The target is the bacterial bacillithiol system redox-active protein YtxJ.

Target sequence: MPEWKRIVSKEELSALLTRSAEQPVLLFKHSTRCPISAEACREAEAYLSQTPNEQVTYGLIYVVEDREISNEAADKLRVKHESPQAILVKNGQAVWNTSHSRITADALEEVLSN

Starting antibody Fv, numbered sequentially along each chain: VH: QVQLQESGPGLVKPSETLSLTCTVSGFSISGDSLHWVRQAPGKGLEWLGVINYGGQTIYNTPFTSRLTISVDTSKNQFSLKLSSVTAADTAVYYCARDGFIDGWHWGQGTLVTVSS VL: EIVLTQSPDFQSVTPKEKVTITCRASQSVGRLLHWYQQKPDQSPKLLIKHRRTLESGIPSRFSGSGSGTDFTLTINSLEAEDAATYYCQQDKLDKVTFGQGTKLEIK

This is the structural model for those sequences.
Amino acid sequence: MPEWKRIVSKEELSALLTRSAEQPVLLFKHSTRCPISAEACREAEAYLSQTPNEQVTYGLIYVVEDREISNEAADKLRVKHESPQAILVKNGQAVWNTSHSRITADALEEVLSN
Amino acid sequence: QVQLQESGPGLVKPSETLSLTCTVSGFSISGDSLHWVRQAPGKGLEWLGVINYGGQTIYNTPFTSRLTISVDTSKNQFSLKLSSVTAADTAVYYCARDGFIDGWHWGQGTLVTVSS
Amino acid sequence: EIVLTQSPDFQSVTPKEKVTITCRASQSVGRLLHWYQQKPDQSPKLLIKHRRTLESGIPSRFSGSGSGTDFTLTINSLEAEDAATYYCQQDKLDKVTFGQGTKLEIK
């Protein structure tokens, strides 16, 4: 079963972006200070607790605790920072993203089912 | 292994303040949502409130004037205070932790009786 | 606030029968509905999370279904140890609510 991997260094982030050429990466930006982010986390857990796409790597960025990494992701992927935010990465490029209350288990299943 | 243990007086006099502490072991509670739930004898589960990371609290509407939930991360504990208690506040009190991606972890519960 | 209404409140059941308990939410909770079992003098025990996912160690005779506002807990081939009170819970909102409970007793 896939699990979230917390990204705690810029080197880890870079490695995941490089590997996104072989296996898509879903990045989830979570804020521990935002109620909407807590709801989005519960939705993401609902997705992973069922039949998640096992060909996707799931990365977690804590935007407050690991702000440097959150900023690096926004810069390298050219996606305006939002919190909470989900970003699908393929070939080192963001191909889909959504934020705030639009992050639902259904949205994740839809984008990751292919 | 995560364990939660409620502690506090089992008997509280009417009009006084009910005070309970939940001690968490196995994991740090930093970044968690920390809940209190109670159950009066023979009744259903009643959610009391939550304290989130950063100290934000949300209380069930009937308790907003009497309930205080607080956290002490240095002791890995969180607490409940319910003021002006009556016999209707007699219940088993449970603490619960909701970590990121984890489901709820419940304490064993502690009975608090409000009686003269 | 999201109100959860269970049906029935009480049911007397015979072993090996199929039992269905429903939970209706006053507004959509998506997939964020969970089922607990509680036996006398015990803490609530999580059975099913996210409408249908069985918690580790829970027998396969338990199943869940539904989404949005209408949810069902099913016990296929009830066993005597399943006599308990069952609660649904939503955490779609930070303000968590529980259903009023459904008590199952063995005939």

All structures and binding effects here are computed predictions, and experiments might show otherwise.

The first round pairs VH I101S with VL K92Y. VH Ile101 grazes target Trp4 and Glu45, while VL Lys92 makes a salt bridge with target Glu43 and a backbone hydrogen bond to Arg42. With both substitutions introduced, predicted affinity falls sharply, and the starting design is retained. The variant has no reliable pose. Loss of the lysine's charge pair is a plausible cause, although either change could contribute.

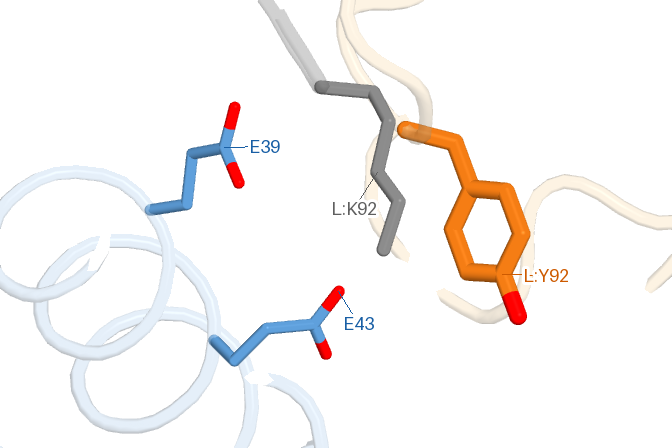
VL K92Y is shown with the old side chain gray, the new one orange, and target Glu39 and Glu43 blue. Dashes in these pictures mark polar contacts in a single prediction; the text counts only contacts that most of the models share.

The second round combines VL K92Y with VL R52L, which replaces an arginine in marginal contact with target Gln50. Applied to the starting design, the pair is predicted to disfavor binding strongly and is dropped. Again the pose is uncertain. Suspicion falls on the shared substitution, since tyrosine cannot balance the charge of target Glu43.

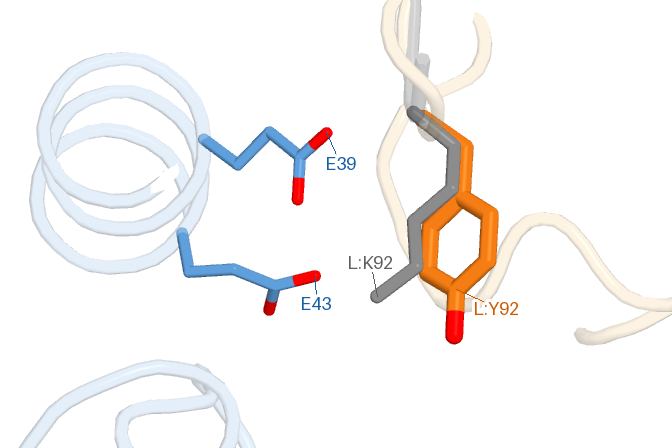
VL K92Y appears beside target Glu39 and Glu43.

Round three models VH Y53W and VH F100L. VH Tyr53 rests on target Thr32, and VH Phe100 sits among target Trp4, Phe28, Cys41 and Leu60. The pair appears to leave predicted binding essentially unaffected and is not adopted. The tryptophan finds no lasting contact, while the leucine meets target His30, Cys41 and Tyr62, suggesting that this largely nonpolar patch can accommodate another hydrophobic shape.

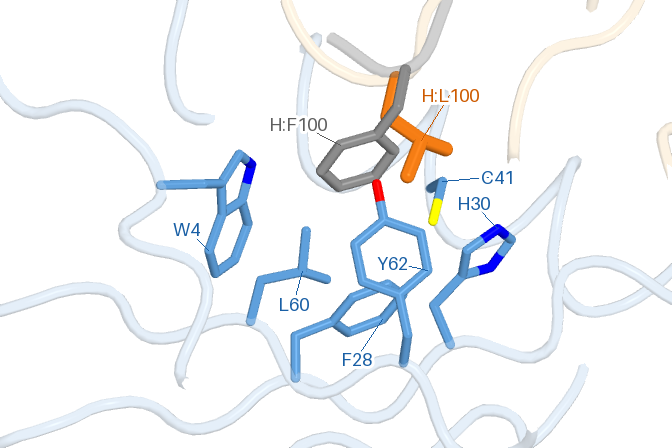
VH F100L is drawn with target Trp4, Phe28, His30, Cys41, Leu60 and Tyr62.

Next come VL R31M and VL D91E. VL Arg31 hydrogen-bonds to target Gln50, lies against Ala105 and forms salt bridges with Asp106 and Glu109. VL Asp91 holds target Arg42 through packing and a backbone hydrogen bond. The substitutions greatly weaken computed binding and are discarded. No dependable complex emerges, so the effects of removing the arginine and lengthening the acid cannot be separated.

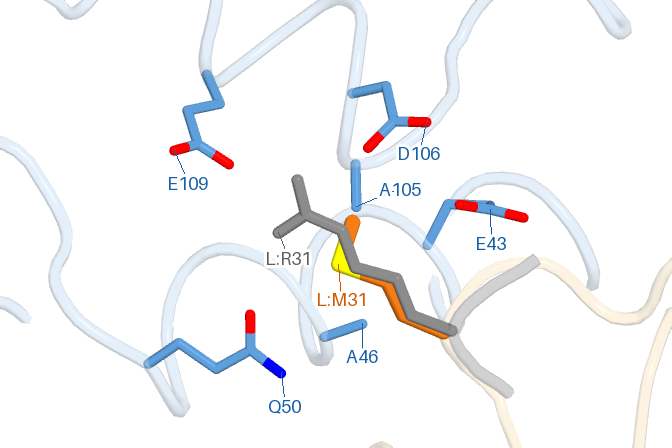
VL R31M is overlaid on the earlier pose, near target Gln50, Ala105, Asp106 and Glu109.

Round five makes VL R51S and VL T53S. VL Arg51 brushes target Gln50, and VL Thr53 leans on target Ser49 and hydrogen-bonds to its backbone. With the serines introduced, expected affinity falls, and the starting design stands. The binder cannot be placed with confidence. Serine keeps threonine's hydroxyl but lacks its methyl group, so reduced packing may play a part.

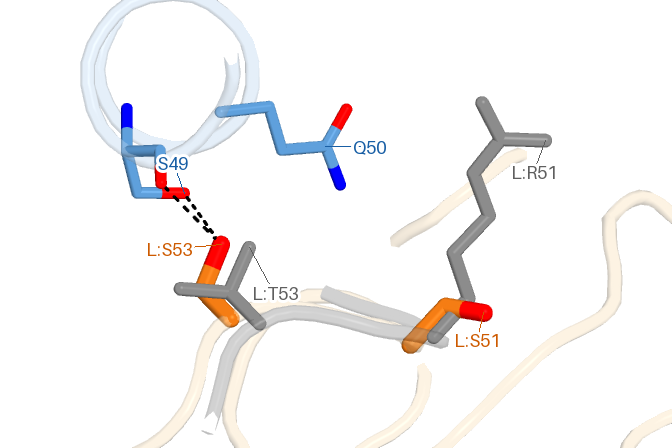
VL T53S and R51S are shown with target Ser49 and Gln50.

In round six, VL L32A shortens a leucine lying against target Arg42 and Glu43, and VL R52K alters a light contact with target Gln50. Applied to the best design so far, they heavily disfavor modeled binding and are set aside. No clear pose results. Because lysine preserves the charge at a peripheral site, the lost leucine packing seems the likelier cause.

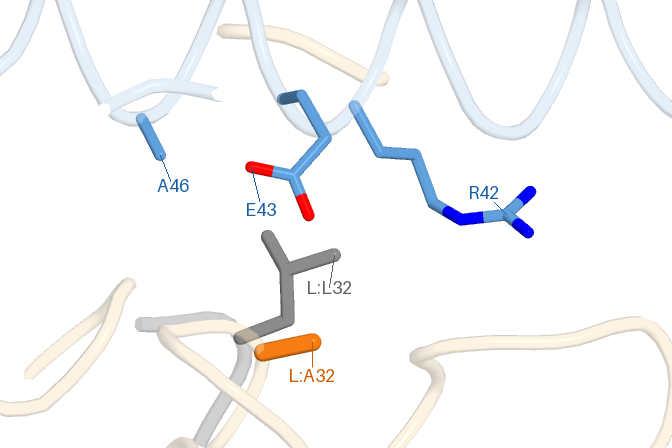
VL L32A is overlaid on the earlier pose, with target Arg42, Glu43 and Ala46.

Round seven models VH D98H and VL L93S, at two residues that only skim target Arg42. The pair appears to enhance predicted binding greatly, and this becomes the best design so far. VH His98 packs against target Arg42 and hydrogen-bonds to Glu45, VH Phe100 gains target Ala44, and VL Ser93 remains peripheral. Histidine probably suits a site flanked by opposite charges better than an acid does, though its effect is not isolated.

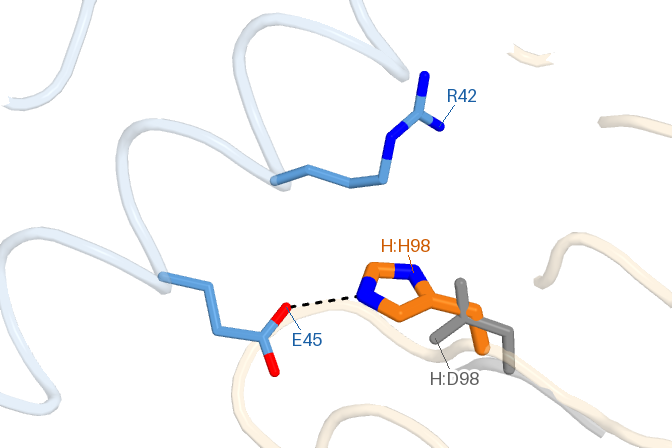
VH D98H appears with target Arg42 and Glu45.

Round eight introduces VH G54S, at a faint contact with target Thr32, and VL L32F, at the leucine against target Arg42 and Glu43. These substitutions severely weaken predicted binding, and neither is kept. There is no trustworthy pose to inspect. An aromatic ring may be too bulky against the target helix, although losing the glycine could also matter.

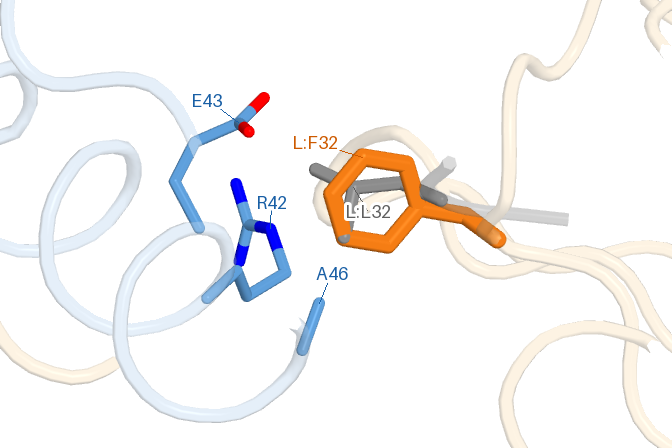
VL L32F is drawn beside target Arg42, Glu43 and Ala46.

VL R51L and VL R52S follow. VL Arg51 now hydrogen-bonds to target Gln50, and VL Arg52 grazes target Gln50 and Thr51. With both replaced, computed affinity holds about steady, so the arginines stay. The new residues only brush target Gln50, while VH Tyr53 loses its packing with target Ala38 and VL Lys92 with target Glu39. Neither arginine seems essential.

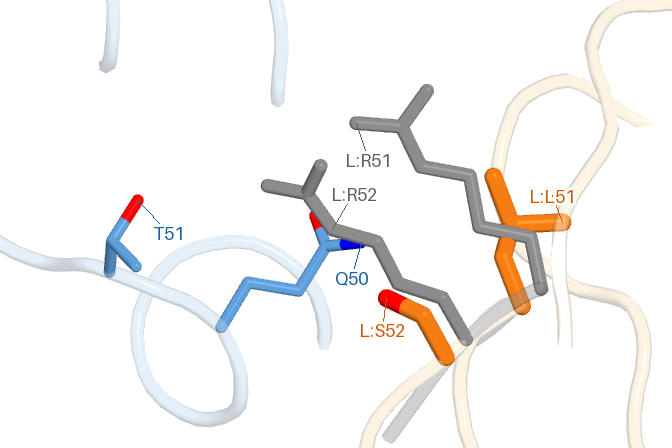
VL R52S and R51L are shown near target Gln50 and Thr51.

Round ten makes VH G99P and VH G103D, at CDR-H3 glycines that scarcely reach target Glu45. Applied to the best design so far, they strongly disfavor predicted binding and are rejected. The proline remains marginal, the aspartate has no stable partner, and VH Phe100 loses target Ala44. A distorted loop, or added negative charge near target Glu45, could be responsible.

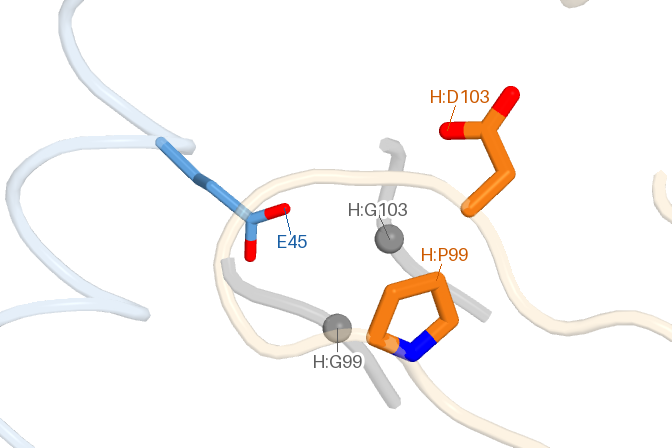
VH G103D and G99P appear with target Glu45.

Round eleven models VH G31R and VH S33Q. The glycine lightly touches target Thr32, and the serine has no consistent contact. The pair appears to enhance predicted binding, and both are carried forward. VH Arg31 lies against target Thr32 and Tyr62, and VH Gln33 hydrogen-bonds to target Arg42. The longer side chains presumably gain enough contact to offset placing a positive charge near target Arg6.

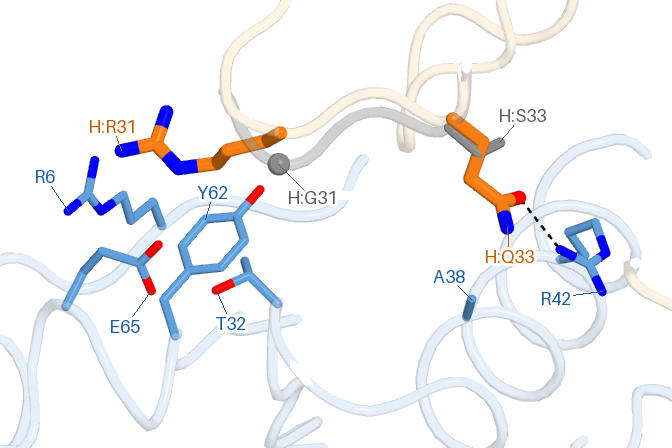
VH G31R and S33Q are drawn with target Arg6, Thr32, Arg42 and Tyr62.

In round twelve, VH Y53R replaces the tyrosine on target Thr32 and is joined by VL H50V. VL His50 packs against target Glu45, Ala46 and Ser49, with a hydrogen bond to Ser49 and a backbone hydrogen bond to Gln50. The substitutions markedly weaken modeled binding and are dropped. The arginine gains a salt bridge with target Glu65 but approaches target Arg33. The valine gives up target Glu45 and Ser49, and VL Thr53 loses its bond to that serine, so a loosened hold on the helix may contribute.

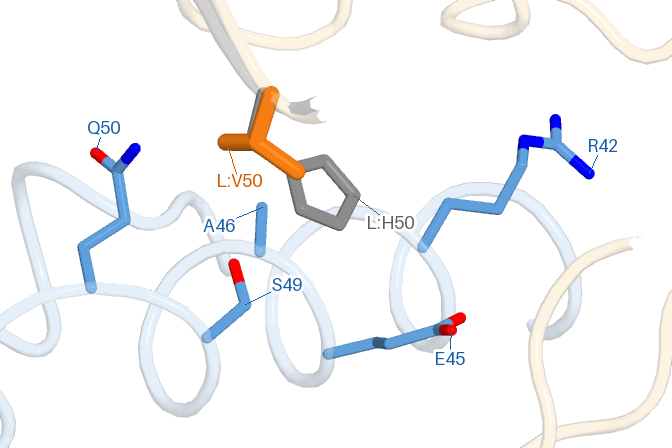
VL H50V is shown with target Glu45, Ala46, Ser49 and Gln50.

Round thirteen combines VH Y53G, removing the ring on target Thr32, with VH G103P, at the glycine skirting target Glu45. With these introduced, predicted affinity stays roughly level, and the best design so far is unchanged. Neither new residue holds a contact, and VH Gln33 and VL Lys92 lose hydrogen bonds to target Arg42. The contacts do not explain why this costs so little.

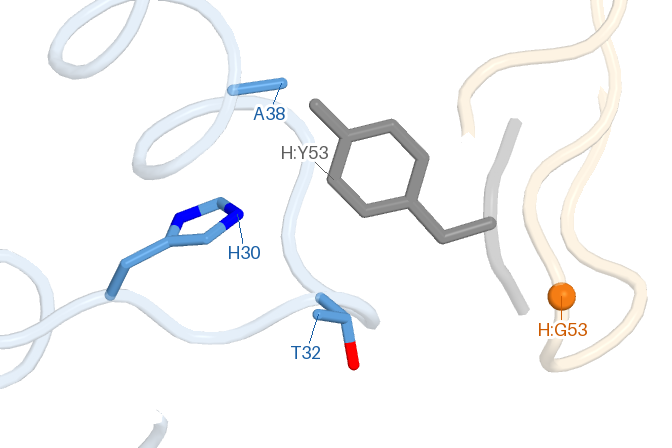
VH Y53G appears near target His30, Thr32 and Ala38.

Round fourteen pairs VL K92Y with VL S93N. VL Lys92 now forms salt bridges with target Glu39 and Glu43 and a backbone hydrogen bond to Arg42, which VL Ser93 just reaches. Applied together, the substitutions disfavor computed binding and are not kept. Both new residues make only glancing contacts, and VL Asp94 comes close to the like-charged target Glu39. This acidic stretch apparently prefers a positive partner.

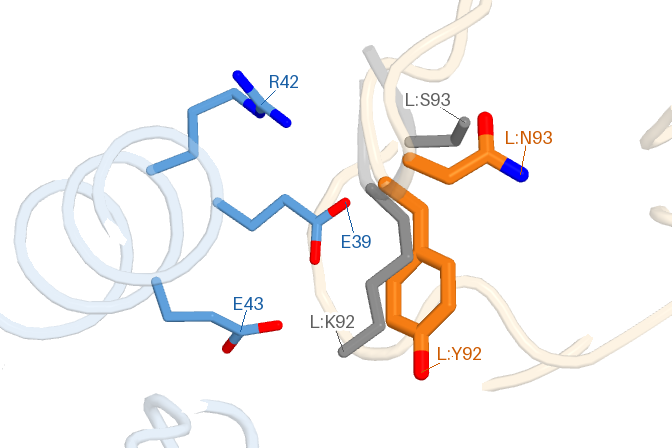
VL K92Y and S93N are drawn with target Glu39, Arg42 and Glu43.

Round fifteen models VH R31Q and VL L32D. The arginine rests on target Thr32 and Tyr62 near Arg6, and the leucine on target Arg42 and Glu43. The pair appears to impair predicted binding severely and is discarded. The pose is unresolved, but an aspartate would plausibly sacrifice nonpolar packing and repel target Glu43.

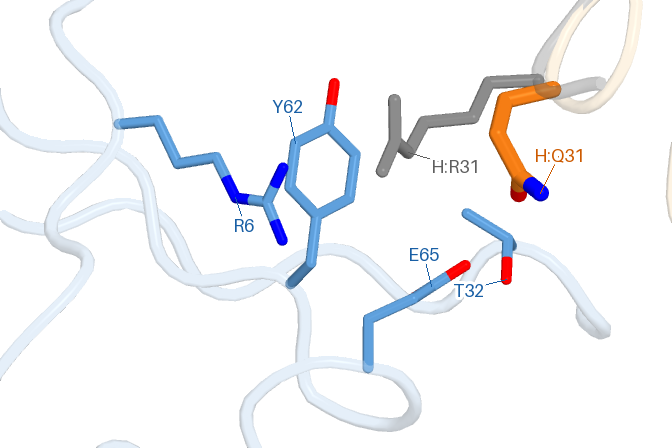
VH R31Q is overlaid on the earlier pose, with target Arg6, Thr32, Tyr62 and Glu65.

Next are VL R31L and VL T53V. VL Arg31 still engages target Gln50, Ala105, Asp106 and Glu109, and VL Thr53 hydrogen-bonds to the backbone of target Ser49. The substitutions strengthen predicted binding and are both adopted. The leucine settles against target Ala46, Gln50 and Ala105, and the valine against target Ser49. VL Arg52 gains a hydrogen bond to target Gln50, while VL Lys92 loses its backbone bond to target Arg42. Nonpolar packing seems to outweigh the surrendered polar contacts, which casts suspicion on VL D91E in round four.

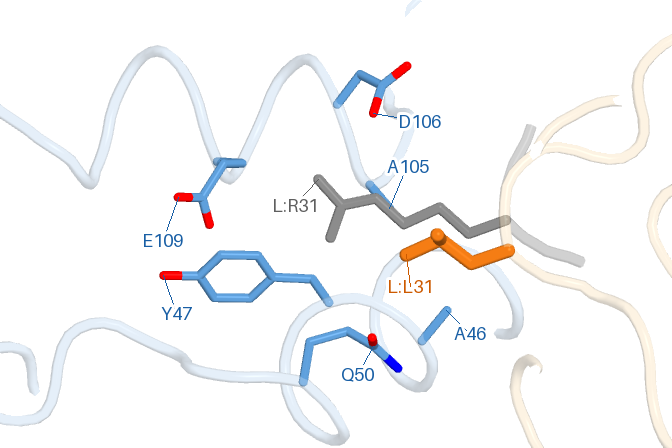
VL R31L is shown among target Ala46, Gln50, Ala105, Asp106 and Glu109.

Round seventeen makes VL H50L, at the histidine bonded to target Ser49 and Gln50, and VL S93Y, at a serine grazing target Glu39 and Arg42. With these introduced, expected affinity drops steeply, and neither is retained. The leucine preserves the packing but loses the hydrogen bonds. The tyrosine adds a backbone hydrogen bond to target Arg42, yet VL Asp94 loses its salt bridge there. Either loss could account for the result.

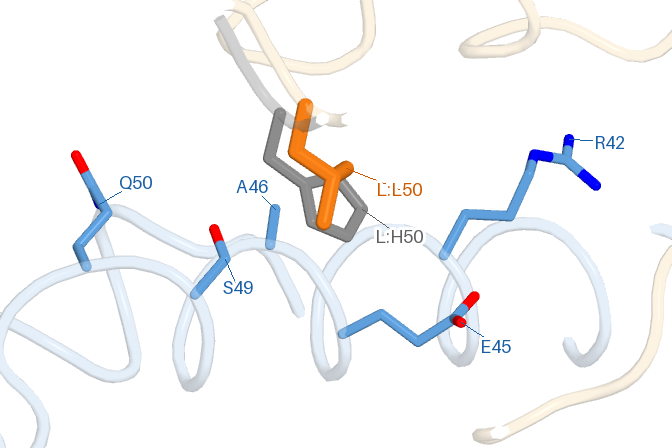
VL H50L appears with target Arg42, Glu45, Ala46, Ser49 and Gln50.

Round eighteen joins VH Y53G to VH I101T. VH Tyr53 rests on target Thr32, while VH Ile101 now packs against target Trp4 and makes a backbone hydrogen bond to Glu45. Applied to the best design so far, the pair is predicted to favor binding and is kept. Both positions lose direct contact or nearly so, but VH Ile58 gains target Pro35, VL Leu32 gains target Ala46, and VL Asp91 forms a salt bridge with target Arg42. The smaller residues may let the binder settle more closely elsewhere.

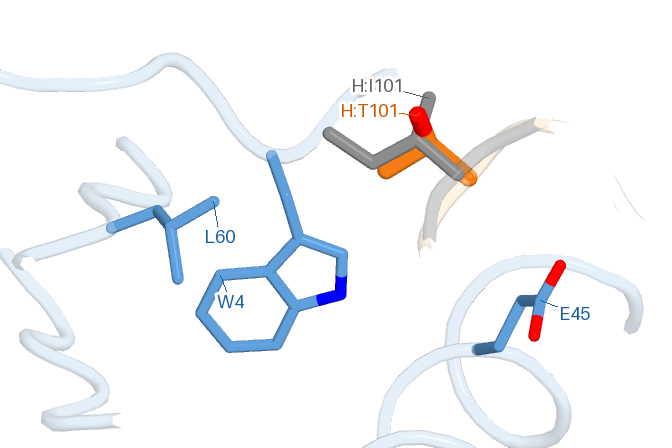
VH I101T is drawn beside target Trp4, Glu45 and Leu60.

This variant is the best overall, predicted to bind far better than the start: VH: QVQLQESGPGLVKPSETLSLTCTVSGFSISRDQLHWVRQAPGKGLEWLGVINGGGQTIYNTPFTSRLTISVDTSKNQFSLKLSSVTAADTAVYYCARHGFTDGWHWGQGTLVTVSS VL: EIVLTQSPDFQSVTPKEKVTITCRASQSVGLLLHWYQQKPDQSPKLLIKHRRVLESGIPSRFSGSGSGTDFTLTINSLEAEDAATYYCQQDKSDKVTFGQGTKLEIK

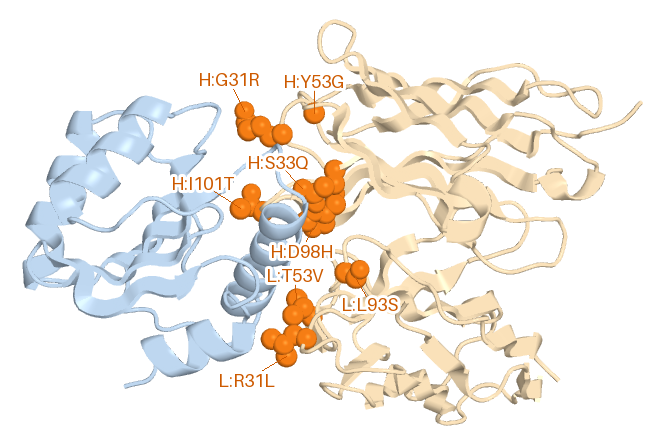
The final complex shows the target in pale blue and the binder in pale orange, with side chains that differ from the start as orange spheres.

The predictions favor a binder that grips the target helix around Arg42 and Glu45 with complementary polar groups. VL Asp91 and Asp94 pair with target Arg42, VH Gln33 hydrogen-bonds to it, and VH His98 spans it and target Glu45. A positive side chain at VL 92 suits target Glu43, and histidine at VL 50 supplies both packing and hydrogen bonding at target Ser49.

Around this center, the predictions favor close packing: leucines at VL 31 and 32 near target Ala46, valine at VL 53, a hydrophobic residue at VH 100 by target Cys41, and the long VH Arg31 against target Thr32 and Tyr62. VH 53 and 101 can be smaller than at the start, and VL 51 and 52 tolerate change.

They argue against tyrosine at VL 92, aliphatic replacements for VL His50, and small, aromatic or acidic residues at VL 32. Glutamate at VL 91 is also suspect, as is proline at VH 99 combined with aspartate at VH 103. Because every round changes two residues, each single-position preference remains an inference.